# Changing a minibinder against a bacterial glyoxalase-family protein

The target is a bacterial protein of the glyoxalase/bleomycin resistance protein/dioxygenase family. Its site is a surface of β-strands bordered by loops, and the binder is a 64-residue helical miniprotein.

Target sequence: MKAINVYLVFDGNCGEAMEYYHKALGGEIFKMKFSDAPGGAPPGAGDRYVHIAIKNGNVLLMASDNMPGMPFTQGTNYSVCISCDSNDEVDKLFKHLSVGGHVHMPPGEQFWAHRFAGFTDKFGINWMLNHEKPMQG

Starting binder: MSEREKMLERVKAMYKIVVKEHKKMGAEDALNTVRIEFLKLFPMYFENEKEKNNFAKELKALMQ

The site's strands carry the target's Y7, F30, M32, V50, H51, K55 and M62, while its loops supply F34, A37 to G40, and S64's neighbours N66 and M67. All structures and outcomes here come from computer prediction, and none is measured. Each variant changes the binder and is compared with the best design so far.

## E37M and E47K

Are E37M and E47K an upgrade? Yes, a predicted upgrade, and both are carried forward. Position 37, in helix 2, rests against the target's Y7 before and after, and methionine may suit that aromatic ring better than a charged glutamate does. Loop position 47 makes no lasting contact with either side chain. Neither change can be credited alone.

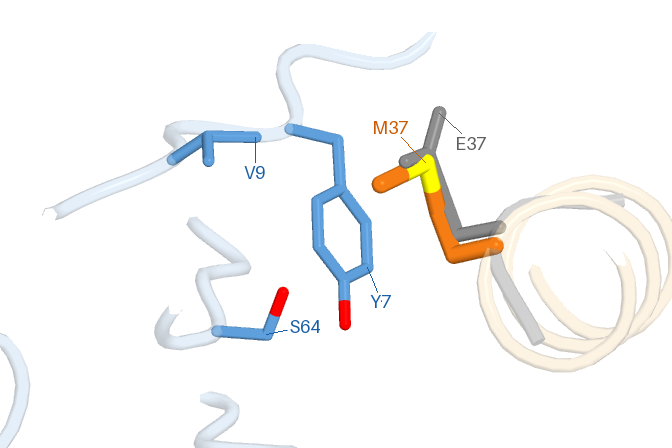
E37M near the target's Y7, V9 and S64, with the old side chain gray, the new one orange and target residues blue. The close-ups each come from a single predicted structure, whose polar contacts are dashed; the text follows the consensus of the predictions, so the two can differ.

## I17F, V18Y and G26D

Where does the variant with I17F, V18Y and G26D rank? Far below the best design so far in predicted binding. In helix 1, I17 normally lies against the target's F30 and M32, and V18 against its M32 and H51, while loop residue G26 grazes the target's K55. Two added rings may crowd the strands, but the variant has no reliable modelled placement to confirm this.

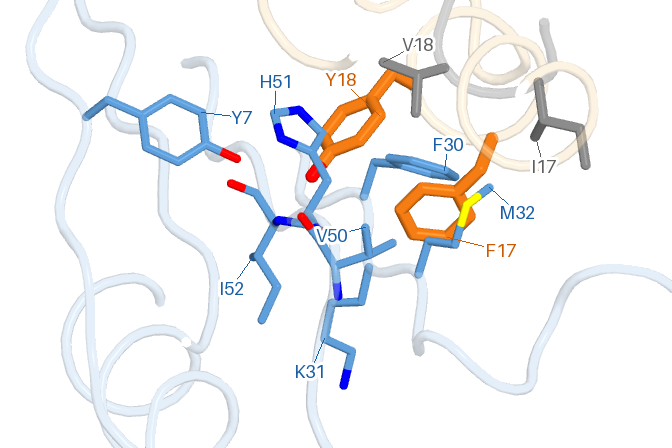
I17F and V18Y laid onto the earlier design's pose, near the target's F30, M32, V50 and H51.

## A30Y and F42A

Do A30Y and F42A disrupt association with the target? Yes, modelled association weakens. In helix 2, tyrosine keeps A30's contact with the target's M62 and also reaches its N5 and L60. Alanine at 42, however, gives up the phenylalanine's contacts with the target's F34 and V50. Losing that hydrophobic cover is a plausible cost, though the tyrosine may contribute.

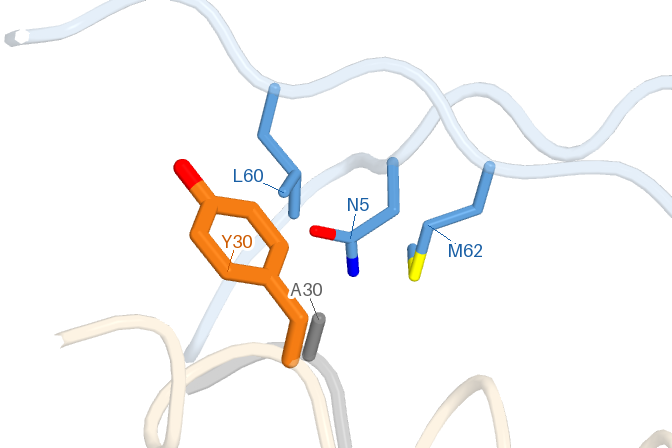
A30Y beside the target's N5, L60 and M62.

## E21L and K40M

Is the pairing of E21L and K40M an upgrade? No, it is a large predicted downgrade. Beforehand, E21 in helix 1 leans on the target's F30, and K40 in helix 2 only brushes its M70. Hydrophobic replacements might seem to suit such partners, yet the variant cannot be placed with confidence. The earlier contacts do not explain why.

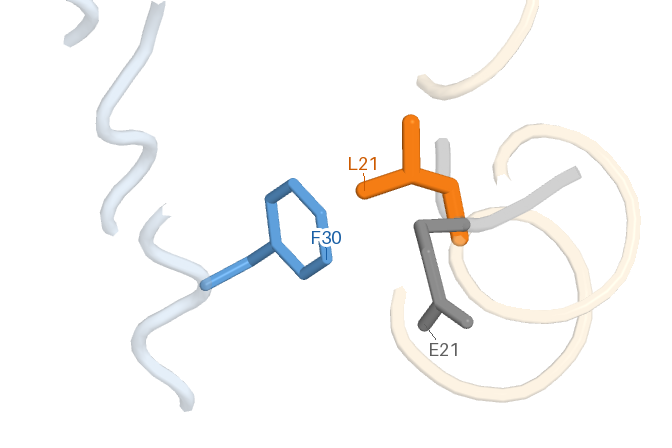
E21L beside the target's F30.

## M14V and F38Q

How does the variant with M14V and F38Q compare? It ranks below the best design so far in computed binding. M14, in helix 1, reaches the target's M32, F34 and A37, whereas the shorter valine meets its M32 and V50. In helix 2, glutamine replaces F38's nonpolar contact with the target's V50 by a hydrogen bond to that residue's backbone. The bond apparently does not repay the lost hydrophobic bulk.

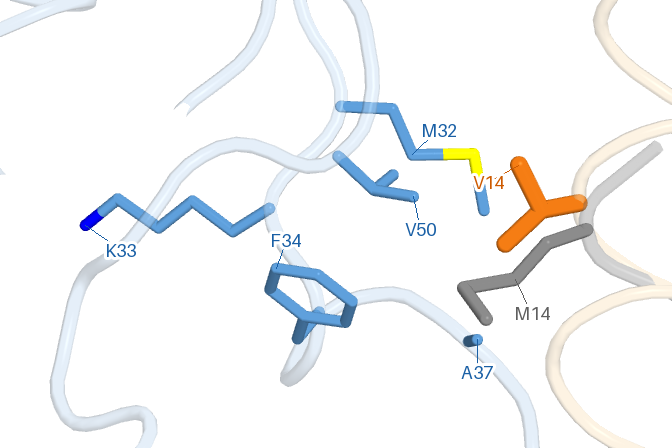
M14V among the target's M32, F34, A37 and V50.

## M25E and M37V

Do M25E and M37V disrupt association? Yes, severely, in the prediction. M25, in helix 1, lies across the target's E28, F30 and A53, but glutamate only skims its E28 and K55. A negative charge probably fits poorly on a partly nonpolar patch that already holds an acid. Valine at 37 still touches the target's Y7, although its shorter reach could also matter.

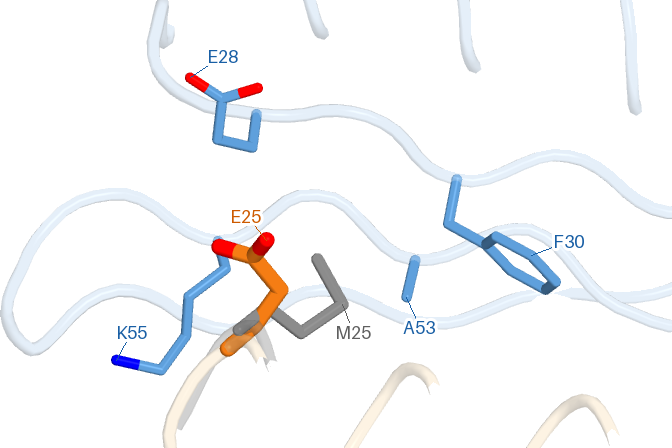
M25E near the target's E28, F30, A53 and K55.

## K40L and L41V

Do K40L and L41V make an upgrade? No, they make a steep predicted downgrade, with no dependable binding position. In helix 2, K40 had been just within reach of the target's M70, and L41 had rested on its F34. Valine is shorter and less suited to a helix than leucine. This is also another setback involving a hydrophobic residue at 40, so either change could be responsible.

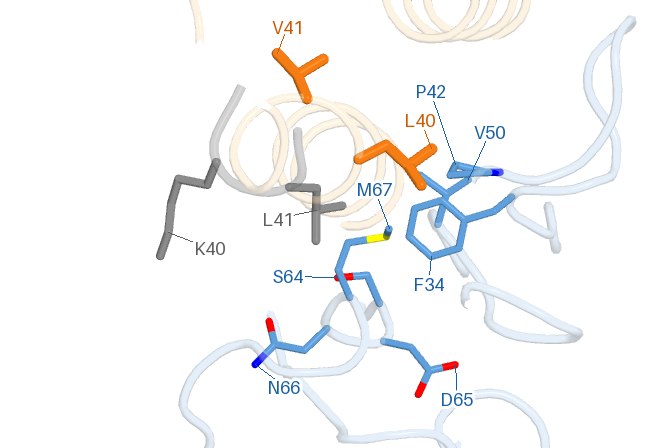
L41V and K40L laid onto the earlier design's pose, near the target's F34, V50, S64 and M67.

## L41F and Y45F

Where do L41F and Y45F place the binder? Below the best design so far in expected binding. Phenylalanine at 41 keeps the target's F34 and adds its V50, S64 and M67, but the binder's M14 loses touch with that same F34. Further along helix 2, position 45 loses its faint contact with the target's P42 and P43. The larger side chain at 41 may be displacing useful packing.

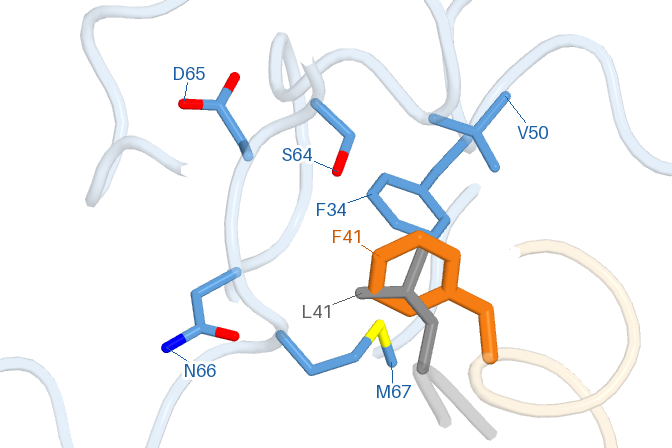
L41F among the target's F34, V50, S64 and M67.

## N32S and R35K

Do N32S and R35K disrupt association? No, they are predicted to promote it, and both are kept. Neither helix 2 position has a persistent target contact before or after, and the binder's T33 loses its contact with the target's Y7. The contacts do not account for the gain.

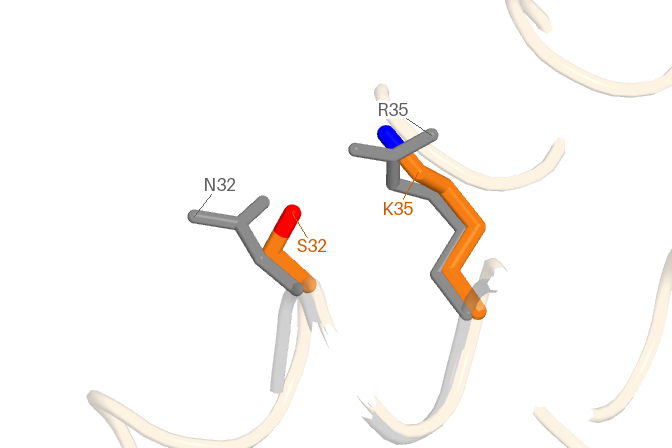
N32S and R35K, with no target residue close enough to draw.

## M25N and F38N

Are M25N and F38N an upgrade? No, the model gives a major downgrade and no trustworthy placement. M25 had touched the target's E28, A53 and K55, and F38 its V50. Small, polar asparagines probably strip hydrophobic cover from both helices at once, in line with the earlier polar replacements at these positions.

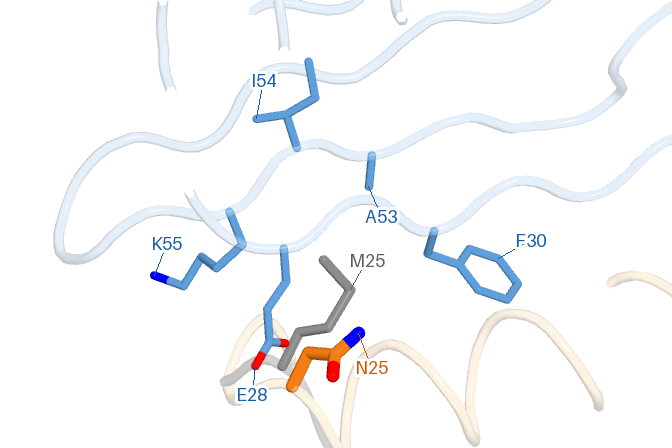
M25N near the target's E28, F30, A53 and K55.

## R10Q and V18F

How should the variant with R10Q and V18F be ranked? Below the best design so far in modelled binding. R10, in helix 1, hydrogen-bonds to the backbone of the target's G39 and G40. Glutamine touches the target's P38 and G39 but makes no such bonds. Phenylalanine at 18 adds the target's M32 and V50 to valine's partners, F30 and H51, while the binder's M7 and M14 each lose a contact. Lost bonds and crowding are both plausible causes.

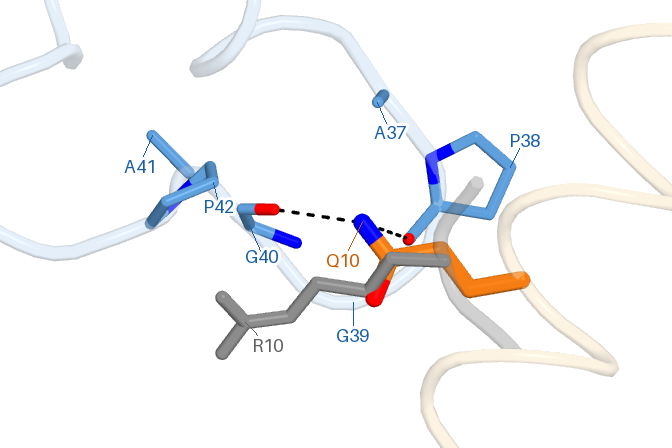
R10Q beside the target's loop from A37 to P42.

## P43S, N48D and N54D

Do P43S, N48D and N54D disrupt association? No, computed association improves, and all three are carried forward. These positions, in helix 2, the following loop and helix 3, make no sustained target contact in either form. Removing a proline may steady helix 2, but the contacts offer no explanation and no change is isolated.

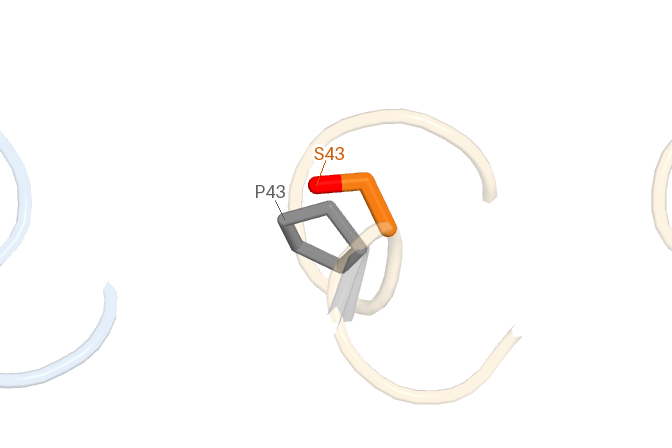
P43S, with no target residue near enough to show.

## R10A and Y45E

Is combining R10A with Y45E an upgrade? No, it is a predicted downgrade. Arginine here lies along the target's P38 and G39 and hydrogen-bonds to their backbone, whereas alanine scarcely reaches its A37 and P38. Glutamate at 45 loses tyrosine's light touch on the target's P42. As with R10Q, the result suggests that this loop favors a long hydrogen-bond donor.

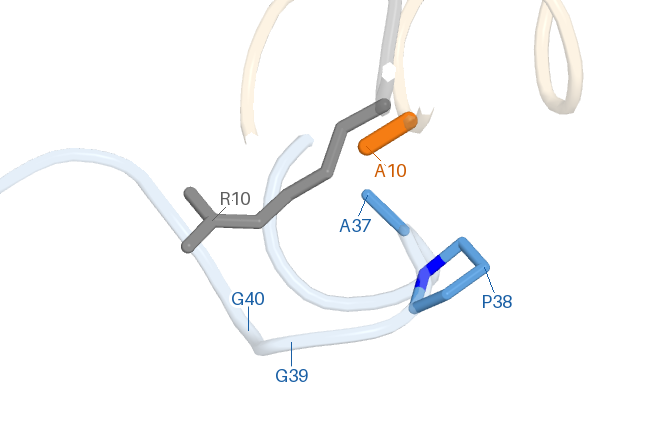
R10A beside the target's A37, P38, G39 and G40.

## H22S, G26D and T33G

Where does the variant with H22S, G26D and T33G stand? Far below the best design so far in predicted binding. H22, in helix 1, both rests on and hydrogen-bonds to the target's H51, and serine does neither. Glycine at 33 drops threonine's marginal contacts with the target's N5, Y7 and M62, and may loosen helix 2. D26 gains a salt bridge and a backbone hydrogen bond with the target's K55, but these do not rescue the combination.

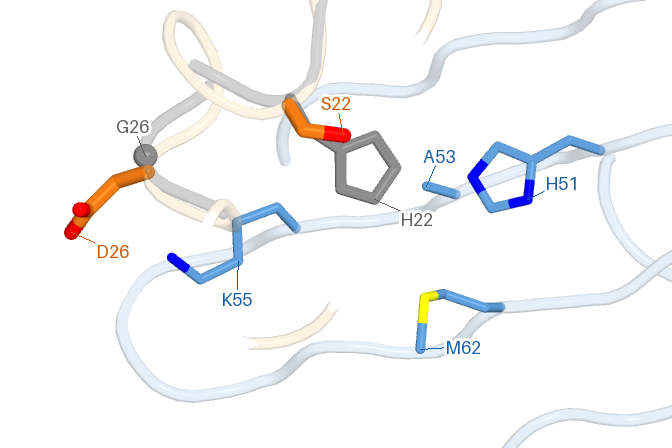
H22S and G26D near the target's H51, A53, K55 and M62.

## E21N and V34P

Do E21N and V34P disrupt association? Yes, it is expected to weaken. Position 21 still meets the target's F30, and position 34 its H51, so the contacts reveal little. Proline removes a backbone hydrogen-bond donor within helix 2, and asparagine is a poorer helix former than glutamate, so the cost may lie in the binder's own structure.

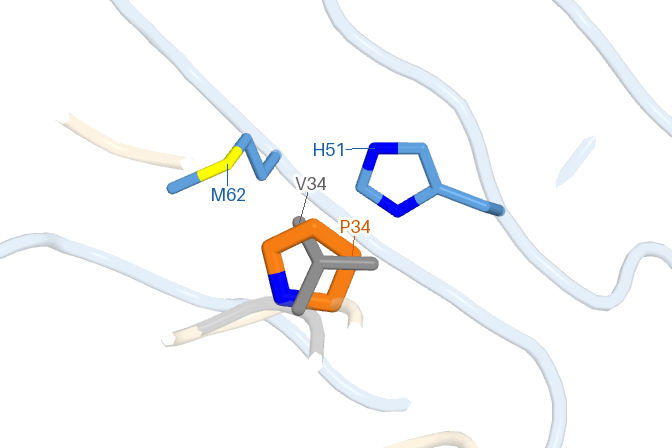
V34P beside the target's H51 and M62.

## I17T and L41H

Are I17T and L41H an upgrade? No, more of a predicted sidegrade, and they are not kept. Threonine, branched like isoleucine, preserves the contacts with the target's F30 and M32. Histidine trades L41's contact with the target's N66 for its F34 and S64, hydrogen-bonding to the serine. Both positions may tolerate some polarity, or a gain and a loss may cancel.

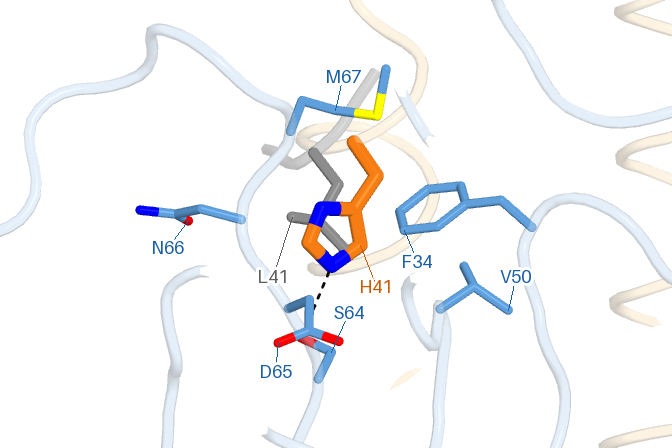
L41H among the target's F34, S64, N66 and M67.

## The final design

The best design overall carries N32S, R35K, E37M, P43S, E47K, N48D and N54D. Its predicted binding is far better than the starting binder's, and its modelled interface is confident. Of the changed positions, only 37 consistently touches the target.

Final binder: MSEREKMLERVKAMYKIVVKEHKKMGAEDALSTVKIMFLKLFSMYFKDEKEKNDFAKELKALMQ

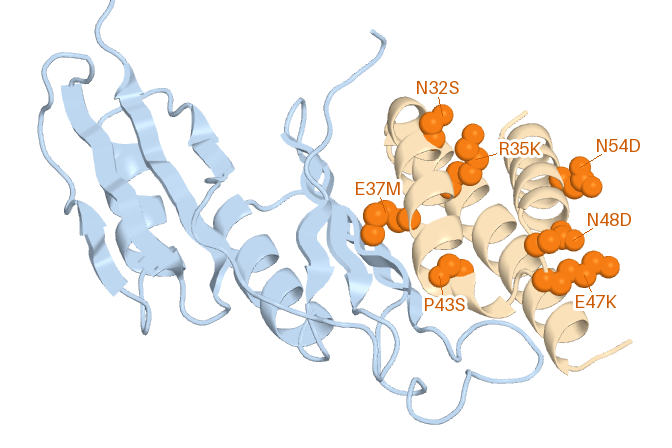
The whole final complex, with the target pale blue, the binder pale orange and side chains that differ from the start as orange spheres.

## What this target wants from a binder

Because the changes come in groups, preferences at single positions remain inferences. The predictions favor hydrophobic cover from helices 1 and 2: a long M14 over the target's M32 and A37, M25 over its F30 region, aromatic F38 and F42 around its V50 and F34, and M37 against its Y7. Compact side chains at binder positions 17, 18, 30 and 34 fill in between.

They also favor two polar anchors: the binder's R10 bonded to the backbone of the target's P38 and G39, and its H22 bonded to the target's H51. Binder positions 21 and 40 do best with their original glutamate and lysine, and 41 with leucine or possibly histidine.

The predictions weigh against polar replacements at binder positions 25 and 38, shorter side chains at 10, 14, 22 and 42, added aromatic bulk at 17, 18 and 30, and proline or glycine within helix 2. Extra contacts alone do not ensure better predicted binding, and positions away from the interface are worth exploring.